Lecture notes: a nanobody against an antibiotic biosynthesis monooxygenase

The target is an antibiotic biosynthesis monooxygenase from Ktedonobacteria; the chain used here may be only one domain of it. The binder is a nanobody of 113 residues, numbered straight along the chain rather than by an antibody scheme. Every structure and every outcome below is computed by a structure prediction model, and none has been tested in the laboratory.

Target sequence: MMQRNDNEVTEDKVTLPPVVLINVFEVPIEKGSAFVEWWKQSSEALKKEAGFIDAKLHRSLQPGARFQFINIAHWETAESLELARTKNQEVLQSLTPGRGTPALYEITAQY

Starting binder sequence: QVQLQESGGGLVQAGGSLRLSCAASGNNFRLFGYGWYRQAPGKEREFVAAIFARGITKYADSVKGRFTISRDNAKNTVYLQMNSLKPEDTAVYYCASILLGYWGQGTQVTVSS

Structure prediction before any mutation:
Amino acid sequence: MMQRNDNEVTEDKVTLPPVVLINVFEVPIEKGSAFVEWWKQSSEALKKEAGFIDAKLHRSLQPGARFQFINIAHWETAESLELARTKNQEVLQSLTPGRGTPALYEITAQY
Amino acid sequence: QVQLQESGGGLVQAGGSLRLSCAASGNNFRLFGYGWYRQAPGKEREFVAAIFARGITKYADSVKGRFTISRDNAKNTVYLQMNSLKPEDTAVYYCASILLGYWGQGTQVTVSS
């Protein structure tokens, strides 16, 4: 287990932009239900953390899709996500039944 | 793609100091956090220190009070100031992004008695 040090004081005047985490998952068909349960358990720890906005797991409506599941999560900043994942590192290391390809995005246009 | 390049390693006597640097490529450096990890021969890689975008820092207990992590957003660089070095600090030191999984190639630090 990694030892934690105390947090340093931050300057509250720095405003960082919000981020969208999109994680596309390849999941064997027979493991879909186990994957949803894994996601729910992992999300219980993360949804309590400062800066969490929401997360939605999407299942493909197309039979045989390569990416059976896509998670879309909104966080107030990349820093808030980093702090949350660092704090919950042991829970998030649990074996997933699938393979994720995560990436971070910013909203660049919306209607 | 982010590239991370460590420098500043070397041989130093116990009680001495070294400063490691980690230069990051890319335009989004100021938005992300970075950390230092180390691996001694025959041991698992271990966490040393991290610095987040707004300057929050975290340290392993074994280095607290002796090591200081800092960042310079204008130079896209993270630093690890290592003071009061001990032979037990001998390891390859790696710079890494906290979230995105990018790692540098490592720099050797050797602390002799």

We begin with how the starting design sits. Its CDR2 lies along a target helix: F52 packs against E79, E82 and L83, while A53 hydrogen-bonds through its backbone to E79. R54 does several jobs at once. Its side chain forms a salt bridge with E79 and a hydrogen bond to the backbone of V14, it rests on L16, and its own backbone also bonds to E79. In CDR1, L31 packs on P17, F32 on A78, and the backbone of G33 hydrogen-bonds to E82. In CDR3, I98 leans on E82, L99 reaches L81, E82 and L104, and L100 meets L104. So the site offers greasy patches edged with acidic residues. Each variant below is made from the best design so far, which we call the parent.

Due to R30->K + L99->F, the modelled interaction is undermined, and the starting design remains the parent. R30 sits in CDR1 and makes only slight contact with target L16, while L99 packs in CDR3 against L81, E82 and L104. The model finds no reliable placement for the variant, so we cannot say what K30 or F99 would touch. Both swaps are conservative, keeping a positive charge and a greasy side chain, and the old contacts don't explain the loss.

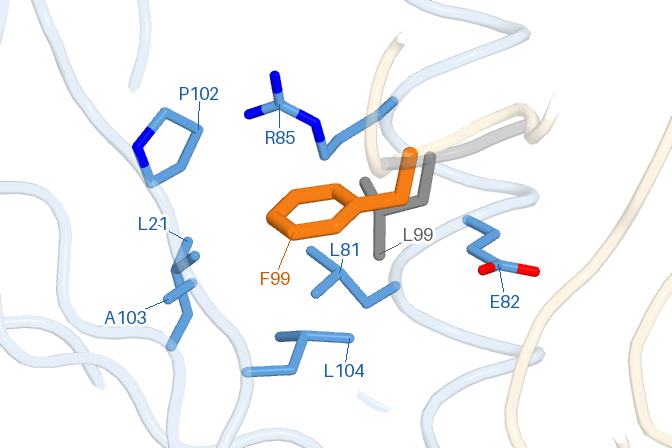
Close-up of L99->F, with the old side chain in gray, the new one in orange and target residues including L21, L81, E82 and L104 in blue. These views use one predicted model apiece and draw its polar contacts as dashes; the text goes by what most predictions agree on, which may be fewer bonds.

The R30->K + L31->M + L99->F variant of the binder loses predicted affinity, so the parent is unchanged. The addition here is at L31, which packs on target P17 from CDR1. Methionine is also greasy, and could plausibly do the same job. Again the model settles on no dependable pose, and the contacts give no clear reason for the result.

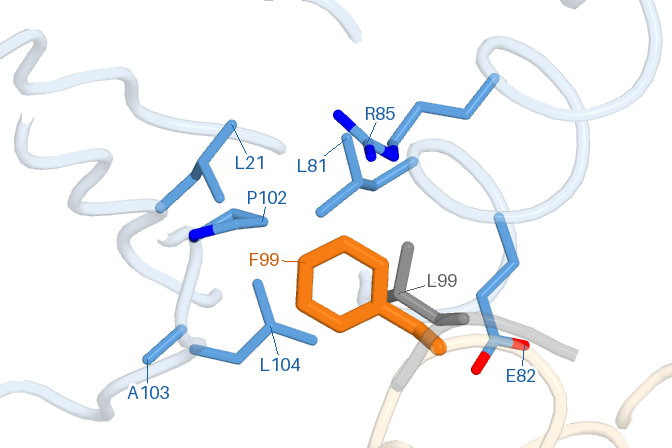
Close-up of L99->F in the variant that also carries R30->K and L31->M, with target residues L21, L81, R85, P102 and L104 among those drawn.

All told, the R30->Q + F52->L + I98->T variant is predicted to bind the target much more weakly, and it is set aside. In the parent, F52 packs on E79, E82 and L83, I98 packs on E82, and R30 grazes L16. None of the new side chains has a trustworthy position. A likely contributor is lost greasy surface, since leucine has no aromatic ring and threonine is smaller and more polar than isoleucine, but the three swaps cannot be separated.

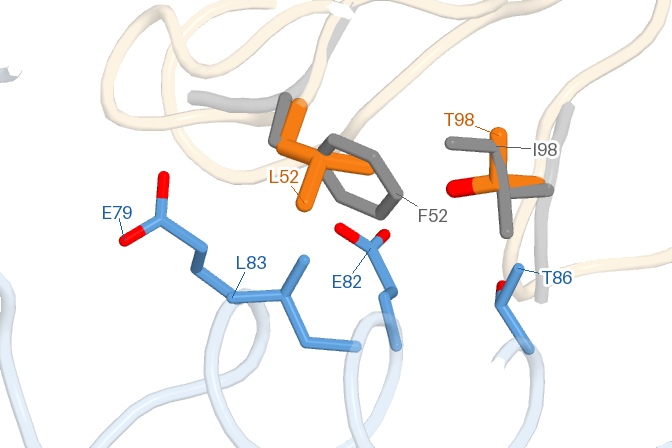
Close-up of F52->L and I98->T, with the variant laid onto the earlier design's pose and target residues E79, E82, L83 and T86 drawn.

What happens to predicted binding with L31->M + L99->F is that it stays put, at about the parent's level, so the parent is kept. This time the model does place the variant. M31 packs on P17 just as L31 does, and F99 keeps L81, E82 and L104 while adding L21, R85 and P102. The wider contact brings no predicted gain. This pair differs from the earlier triple only by lacking R30->K, which suggests that K30 carries a cost in this setting.

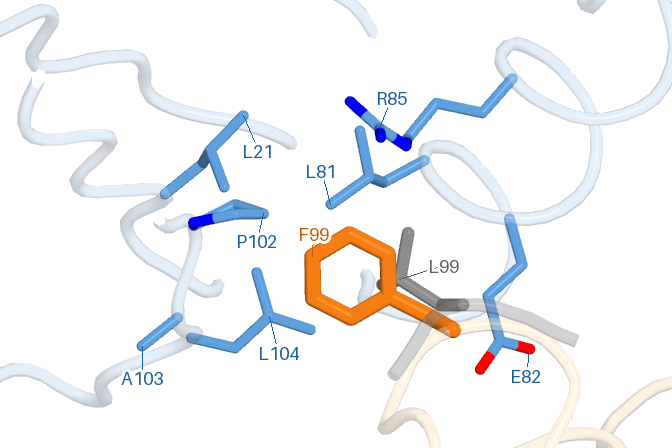
Close-up of L99->F in the variant that also carries L31->M, with target residues L21, L81, E82, R85, P102 and L104 among those drawn.

Where F52->L + R54->Y is made, this binder's predicted affinity slips a long way, and the parent stays. Both residues are in CDR2, F52 against E79, E82 and L83, and R54 on L16, E79 and V14. The variant has no confident placement. Tyrosine carries no positive charge, so the salt bridge to E79 cannot form; that probably hurts, though the swap at F52 may share the blame.

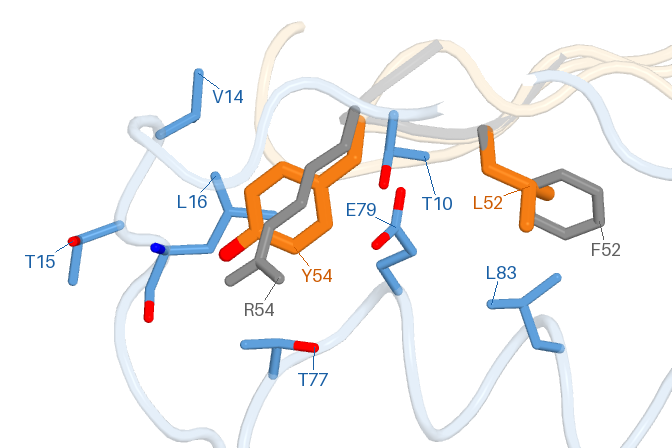
Close-up of R54->Y and F52->L, with the variant laid onto the earlier design's pose and target residues V14, L16, E79 and L83 among those drawn.

Modeling suggests that, upon I56->K + I98->K + L99->W, the binder loses much of its affinity for the target, and the parent carries on. I56 brushes L83 from CDR2, I98 packs on E82, and L99 sits on L81, E82 and L104. No new contact can be read with confidence. A lysine near E82 might look attractive on charge alone, but here two greasy side chains become charged ones, which probably costs packing.

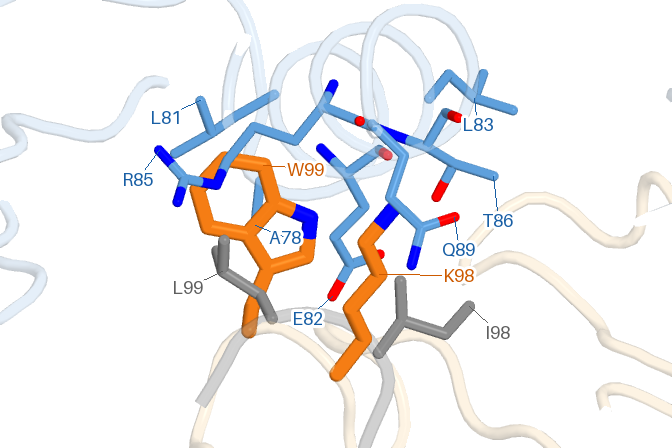
Close-up of L99->W and I98->K, with the variant laid onto the earlier design's pose and target residues L81, E82, L83 and T86 among those drawn.

Due to G33->T + Y59->A, the modelled interaction is severely undermined, and the parent is retained. G33, in CDR1, gives a backbone hydrogen bond to E82, whereas Y59, in CDR2, has no lasting contact with the target. The variant's pose is unresolved. Threonine adds a side chain where glycine has none, so crowding near E82 is a reasonable guess, but Y59->A came along and is not ruled out.

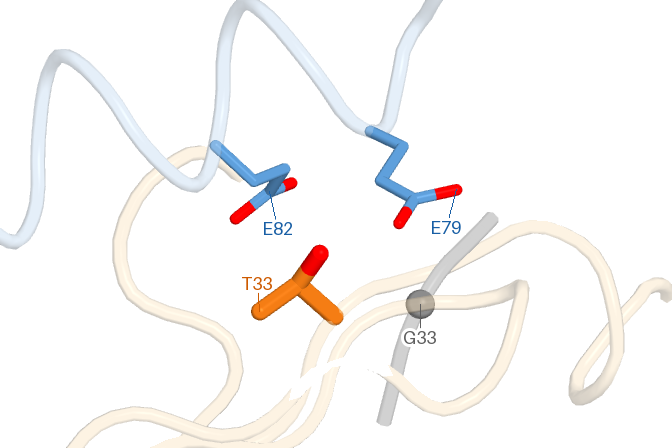
Close-up of G33->T, with target residues E79 and E82 drawn.

The F52->R + R54->Y + Y59->T variant of the binder loses a great deal of predicted affinity, and the parent stands. The swaps put a positive charge at 52 and take one away at 54, so the total charge hardly changes. The old arrangement had F52 packed on E79, E82 and L83, with R54 paired to E79. The new one is not predicted with any certainty. The likely lesson is that where a charge sits matters as well as how many there are.

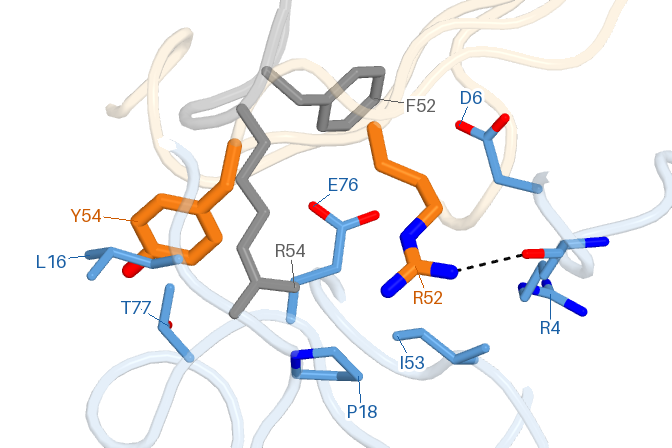
Close-up of R54->Y and F52->R, with target residues R4, D6, L16, P18, I53, E76 and T77 drawn.

All told, the L31->W + I56->N + T57->Y variant is predicted to bind the target more weakly, and it is not carried forward. L31 packs on P17 and I56 lightly meets L83, while T57 has no steady partner on the target. The model cannot place the new side chains reliably. Asparagine is polar where isoleucine was greasy, a poor match for L83, though the much larger W31 could equally be at fault.

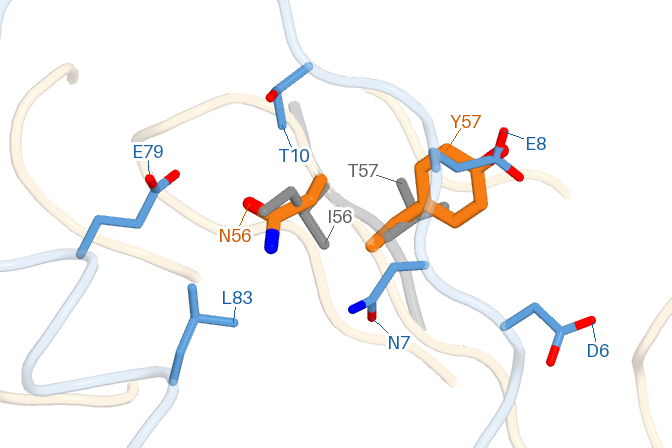
Close-up of T57->Y and I56->N, with the variant laid onto the earlier design's pose and target residues D6, E8, T10, E79 and L83 among those drawn.

What happens to predicted binding with G55->Q + L99->F is that it goes up by a large margin, and this variant becomes the new parent. G55, in CDR2, only grazes E79, and Q55 does no more than that. F99 packs on L21, L81, R85, P102 and L104, where L99 had L81, E82 and L104. The larger aromatic side chain probably suits this greasy patch. Still, F99 brought no gain in its earlier pairings, so the credit belongs to the two swaps together.

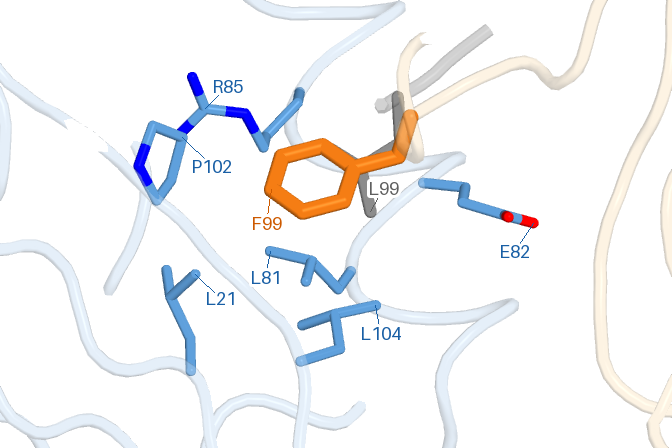
Close-up of L99->F in the variant that also carries G55->Q, with target residues L21, L81, E82, R85, P102 and L104 drawn.

Where Q55->L + I98->Y is made, this binder's predicted affinity slips a long way, and the parent, now with Q55 and F99, is kept. Q55 lightly touches E79 and I98 packs on E82. Neither new side chain has a dependable position. Tyrosine is considerably bulkier than isoleucine and may not fit beside E82, while leucine gives up the polar group near E79; the pair leaves the two effects entangled.

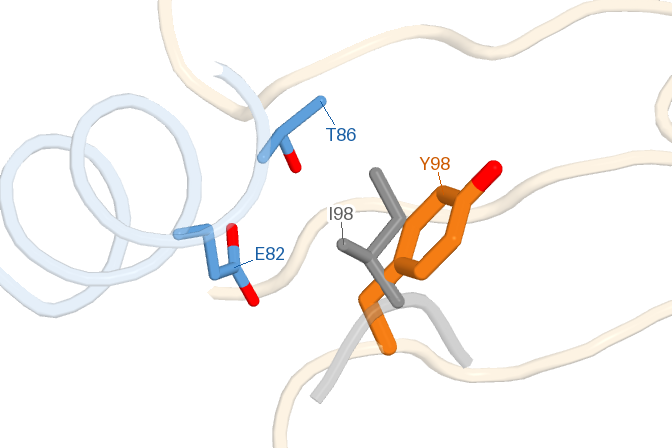
Close-up of I98->Y, with the variant laid onto the earlier design's pose and target residues E82 and T86 drawn.

Modeling suggests that, upon F52->L + R54->H + F99->Y, the binder loses much of its affinity for the target, so the parent remains. In this parent R54 packs on D12, L16 and E79, keeps its salt bridge with E79, and its side chain bonds to the backbone of V14. F52 and F99 fill greasy contacts on either side. The variant has no settled pose. Histidine is smaller than arginine and often uncharged, so a weaker hold on E79 is likely, but not the only candidate.

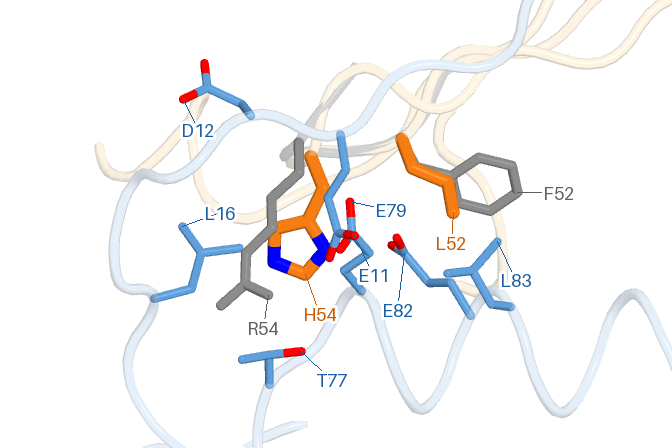
Close-up of R54->H and F52->L, with the variant laid onto the earlier design's pose and target residues E11, D12, L16, E79 and L83 among those drawn.

Due to R30->K + L31->M + L100->Y, the modelled interaction is reinforced, and this variant becomes the parent. K30 lightly touches L16, and M31 holds P17 as L31 did. In CDR3, L100 packed on L104; Y100 packs on A103, and its side chain hydrogen-bonds to the backbone of L104. The whole pose shifts too, and Y37, a framework residue, now hydrogen-bonds to the backbone of L92 and packs on Q93 and L95. The polar group that tyrosine adds probably helps, though the swaps came as a set.

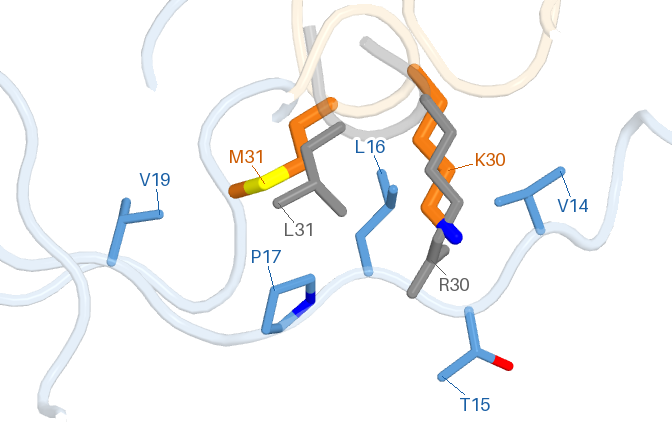
Close-up of L31->M and R30->K, with target residues V14, T15, L16, P17 and V19 drawn.

The F32->H + A53->L + A96->L variant of the binder loses a great deal of predicted affinity, and the parent is unchanged. F32 packs on A78 and L104, A53 sits on L16 and E79 with a backbone hydrogen bond to E79, and A96 lightly meets L95. The variant cannot be placed with confidence. Histidine is more polar than phenylalanine and suits a greasy patch less well, while the two leucines add bulk; any of these could matter.

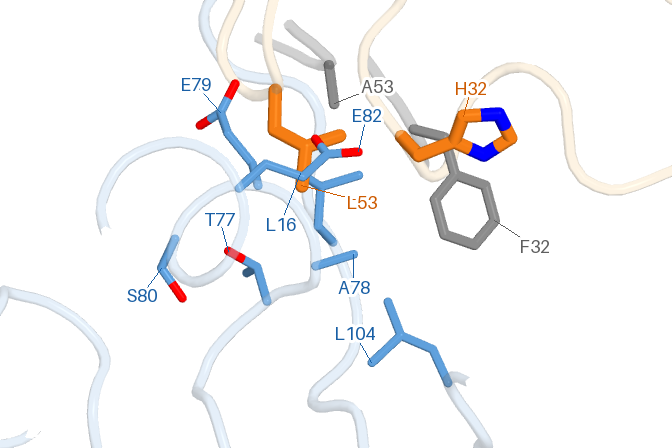
Close-up of A53->L and F32->H, with the variant laid onto the earlier design's pose and target residues L16, A78, E79, E82 and L104 among those drawn.

All told, the F52->A + R54->K variant is predicted to bind the target far more weakly, and it is dropped. In the shifted pose R54 no longer shows its salt bridge; it packs on L16 and E79 and keeps its backbone hydrogen bond to E79. F52 still covers E79, E82 and L83. The new pose is uncertain. Alanine removes nearly all of the phenylalanine side chain, which probably leaves L83 poorly covered, though R54->K may contribute.

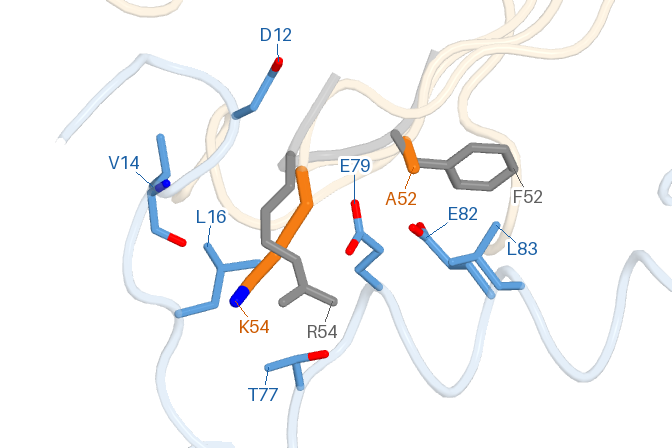
Close-up of R54->K and F52->A, with the variant laid onto the earlier design's pose and target residues D12, V14, L16, E79 and L83 among those drawn.

What happens to predicted binding with F52->Y + R54->K + I98->V is that it goes down sharply, and the parent holds its place. These are gentle swaps: an aromatic ring stays at 52, a positive charge at 54, and a greasy side chain at 98, where isoleucine packs on E82 and L95. No reliable new contacts emerge. The old ones don't explain so large a drop, and resemblance between side chains is evidently no guarantee.

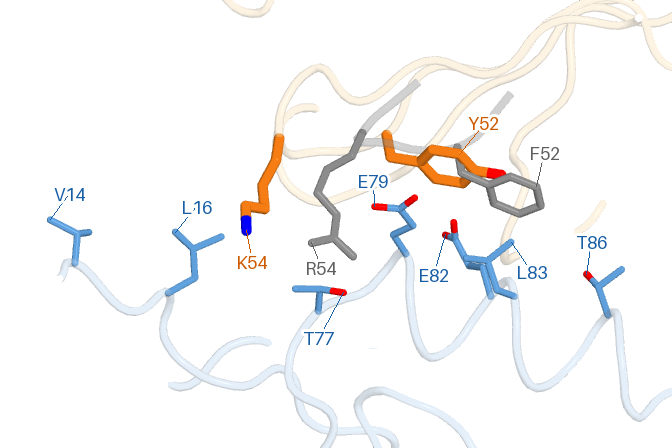
Close-up of F52->Y and R54->K, with target residues V14, L16, E79, E82, L83 and T86 among those drawn.

Where F52->N + A53->K + Y100->F is made, this binder's predicted affinity slips a long way, and the parent stays. F52 and A53 lie along E79 and its neighbors, and Y100 holds the backbone of L104 through its side chain. The variant's own contacts are unknown. Phenylalanine has no hydroxyl, so that hydrogen bond cannot form, but the changes at 52 and 53 may cost as much or more.

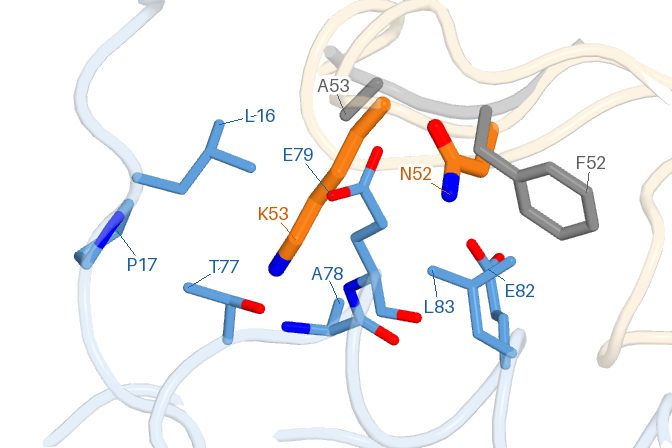
Close-up of F52->N and A53->K, with the variant laid onto the earlier design's pose and target residues L16, P17, A78, E79, E82 and L83 among those drawn.

Modeling suggests that, upon S97->T + Y100->R, the binder loses much of its affinity for the target, and the parent is kept. S97 merely brushes L95, whereas Y100 packs on A103 and bonds to the backbone of L104. The model offers no firm pose. Arginine can hydrogen-bond, but it is charged and lacks the aromatic ring, so it probably suits this spot less well; S97->T is a smaller change but was not tested apart.

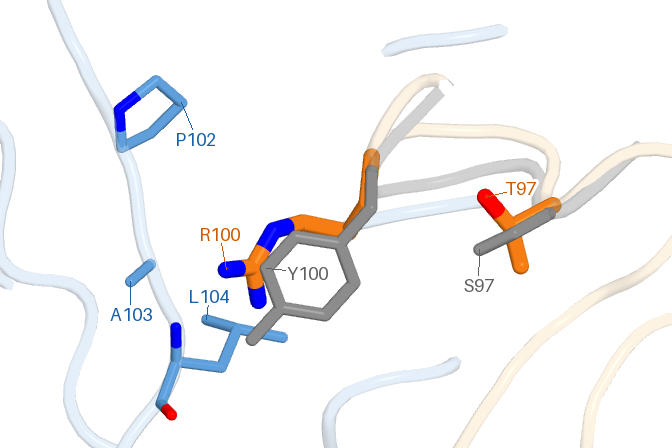
Close-up of Y100->R and S97->T, with the variant laid onto the earlier design's pose and target residues P102, A103 and L104 drawn.

Due to A53->P + K58->G, the modelled interaction is severely undermined, and the parent is not replaced. The side chain of K58, in CDR2, hydrogen-bonds to T86, including its backbone, while A53 packs on L16 and E79. The variant has no clear pose. Glycine has no side chain with which to make the K58 bonds, a likely loss, though proline also stiffens the backbone at 53.

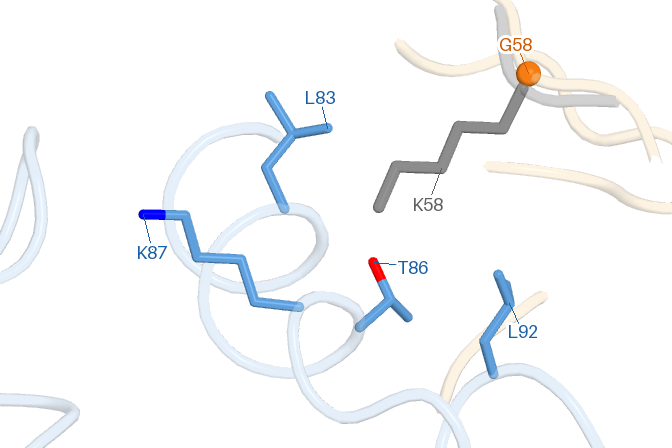
Close-up of K58->G, with the variant laid onto the earlier design's pose and target residues L83, T86, K87 and L92 drawn.

The best design overall is therefore the parent that came from R30->K + L31->M + L100->Y, built on G55->Q + L99->F. It is predicted to bind far more strongly than the starting design, and its modelled interface is confident.

Final binder sequence: QVQLQESGGGLVQAGGSLRLSCAASGNNFKMFGYGWYRQAPGKEREFVAAIFARQITKYADSVKGRFTISRDNAKNTVYLQMNSLKPEDTAVYYCASIFYGYWGQGTQVTVSS

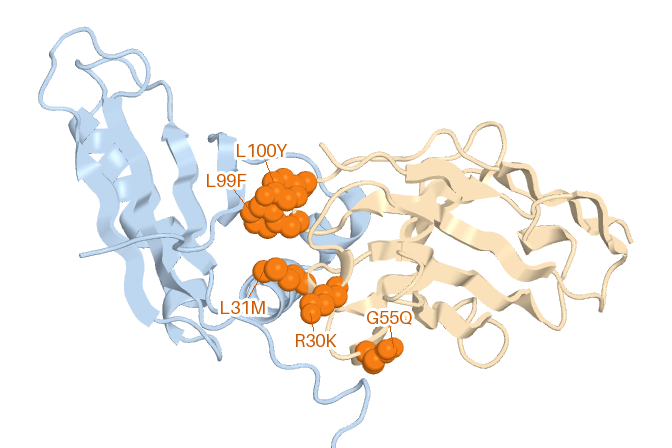
The whole final complex, with the target in pale blue, the binder in pale orange, and the side chains that differ from the start as orange spheres.

What does this target want from a binder? The predictions favor a broad greasy surface with a few well-placed polar contacts. At 99, phenylalanine covers L21, L81, P102 and L104, but its benefit depends on its company: it appeared in weaker, equal and stronger variants. At 100, tyrosine offers both a ring for A103 and a hydrogen bond to the backbone of L104; the variants with phenylalanine or arginine there fared far worse, always with other swaps alongside.

In CDR2, the predictions favor keeping F52 over E79, E82 and L83, a small A53 close to E79, R54 against L16 and E79, and K58 for T86. Every variant that altered any of these fell far behind, but each carried several swaps, so no single position is proven essential. The same caution covers F32, G33 and I98. Position 55 accepts glutamine, which packs on D12 in the final model, and 31 accepts either leucine or methionine against P17. Lysine at 30 looked costly early on, yet is part of the best design, so its value depends on its surroundings.

What to avoid, on these predictions, is putting polar or charged side chains in the greasy contacts, adding bulk where the binder lies close to the helix at E79 and E82, and disturbing several anchors at once. A sensible next step would be to test the swaps at 52, 54 and 98 one at a time, since here they never appear alone.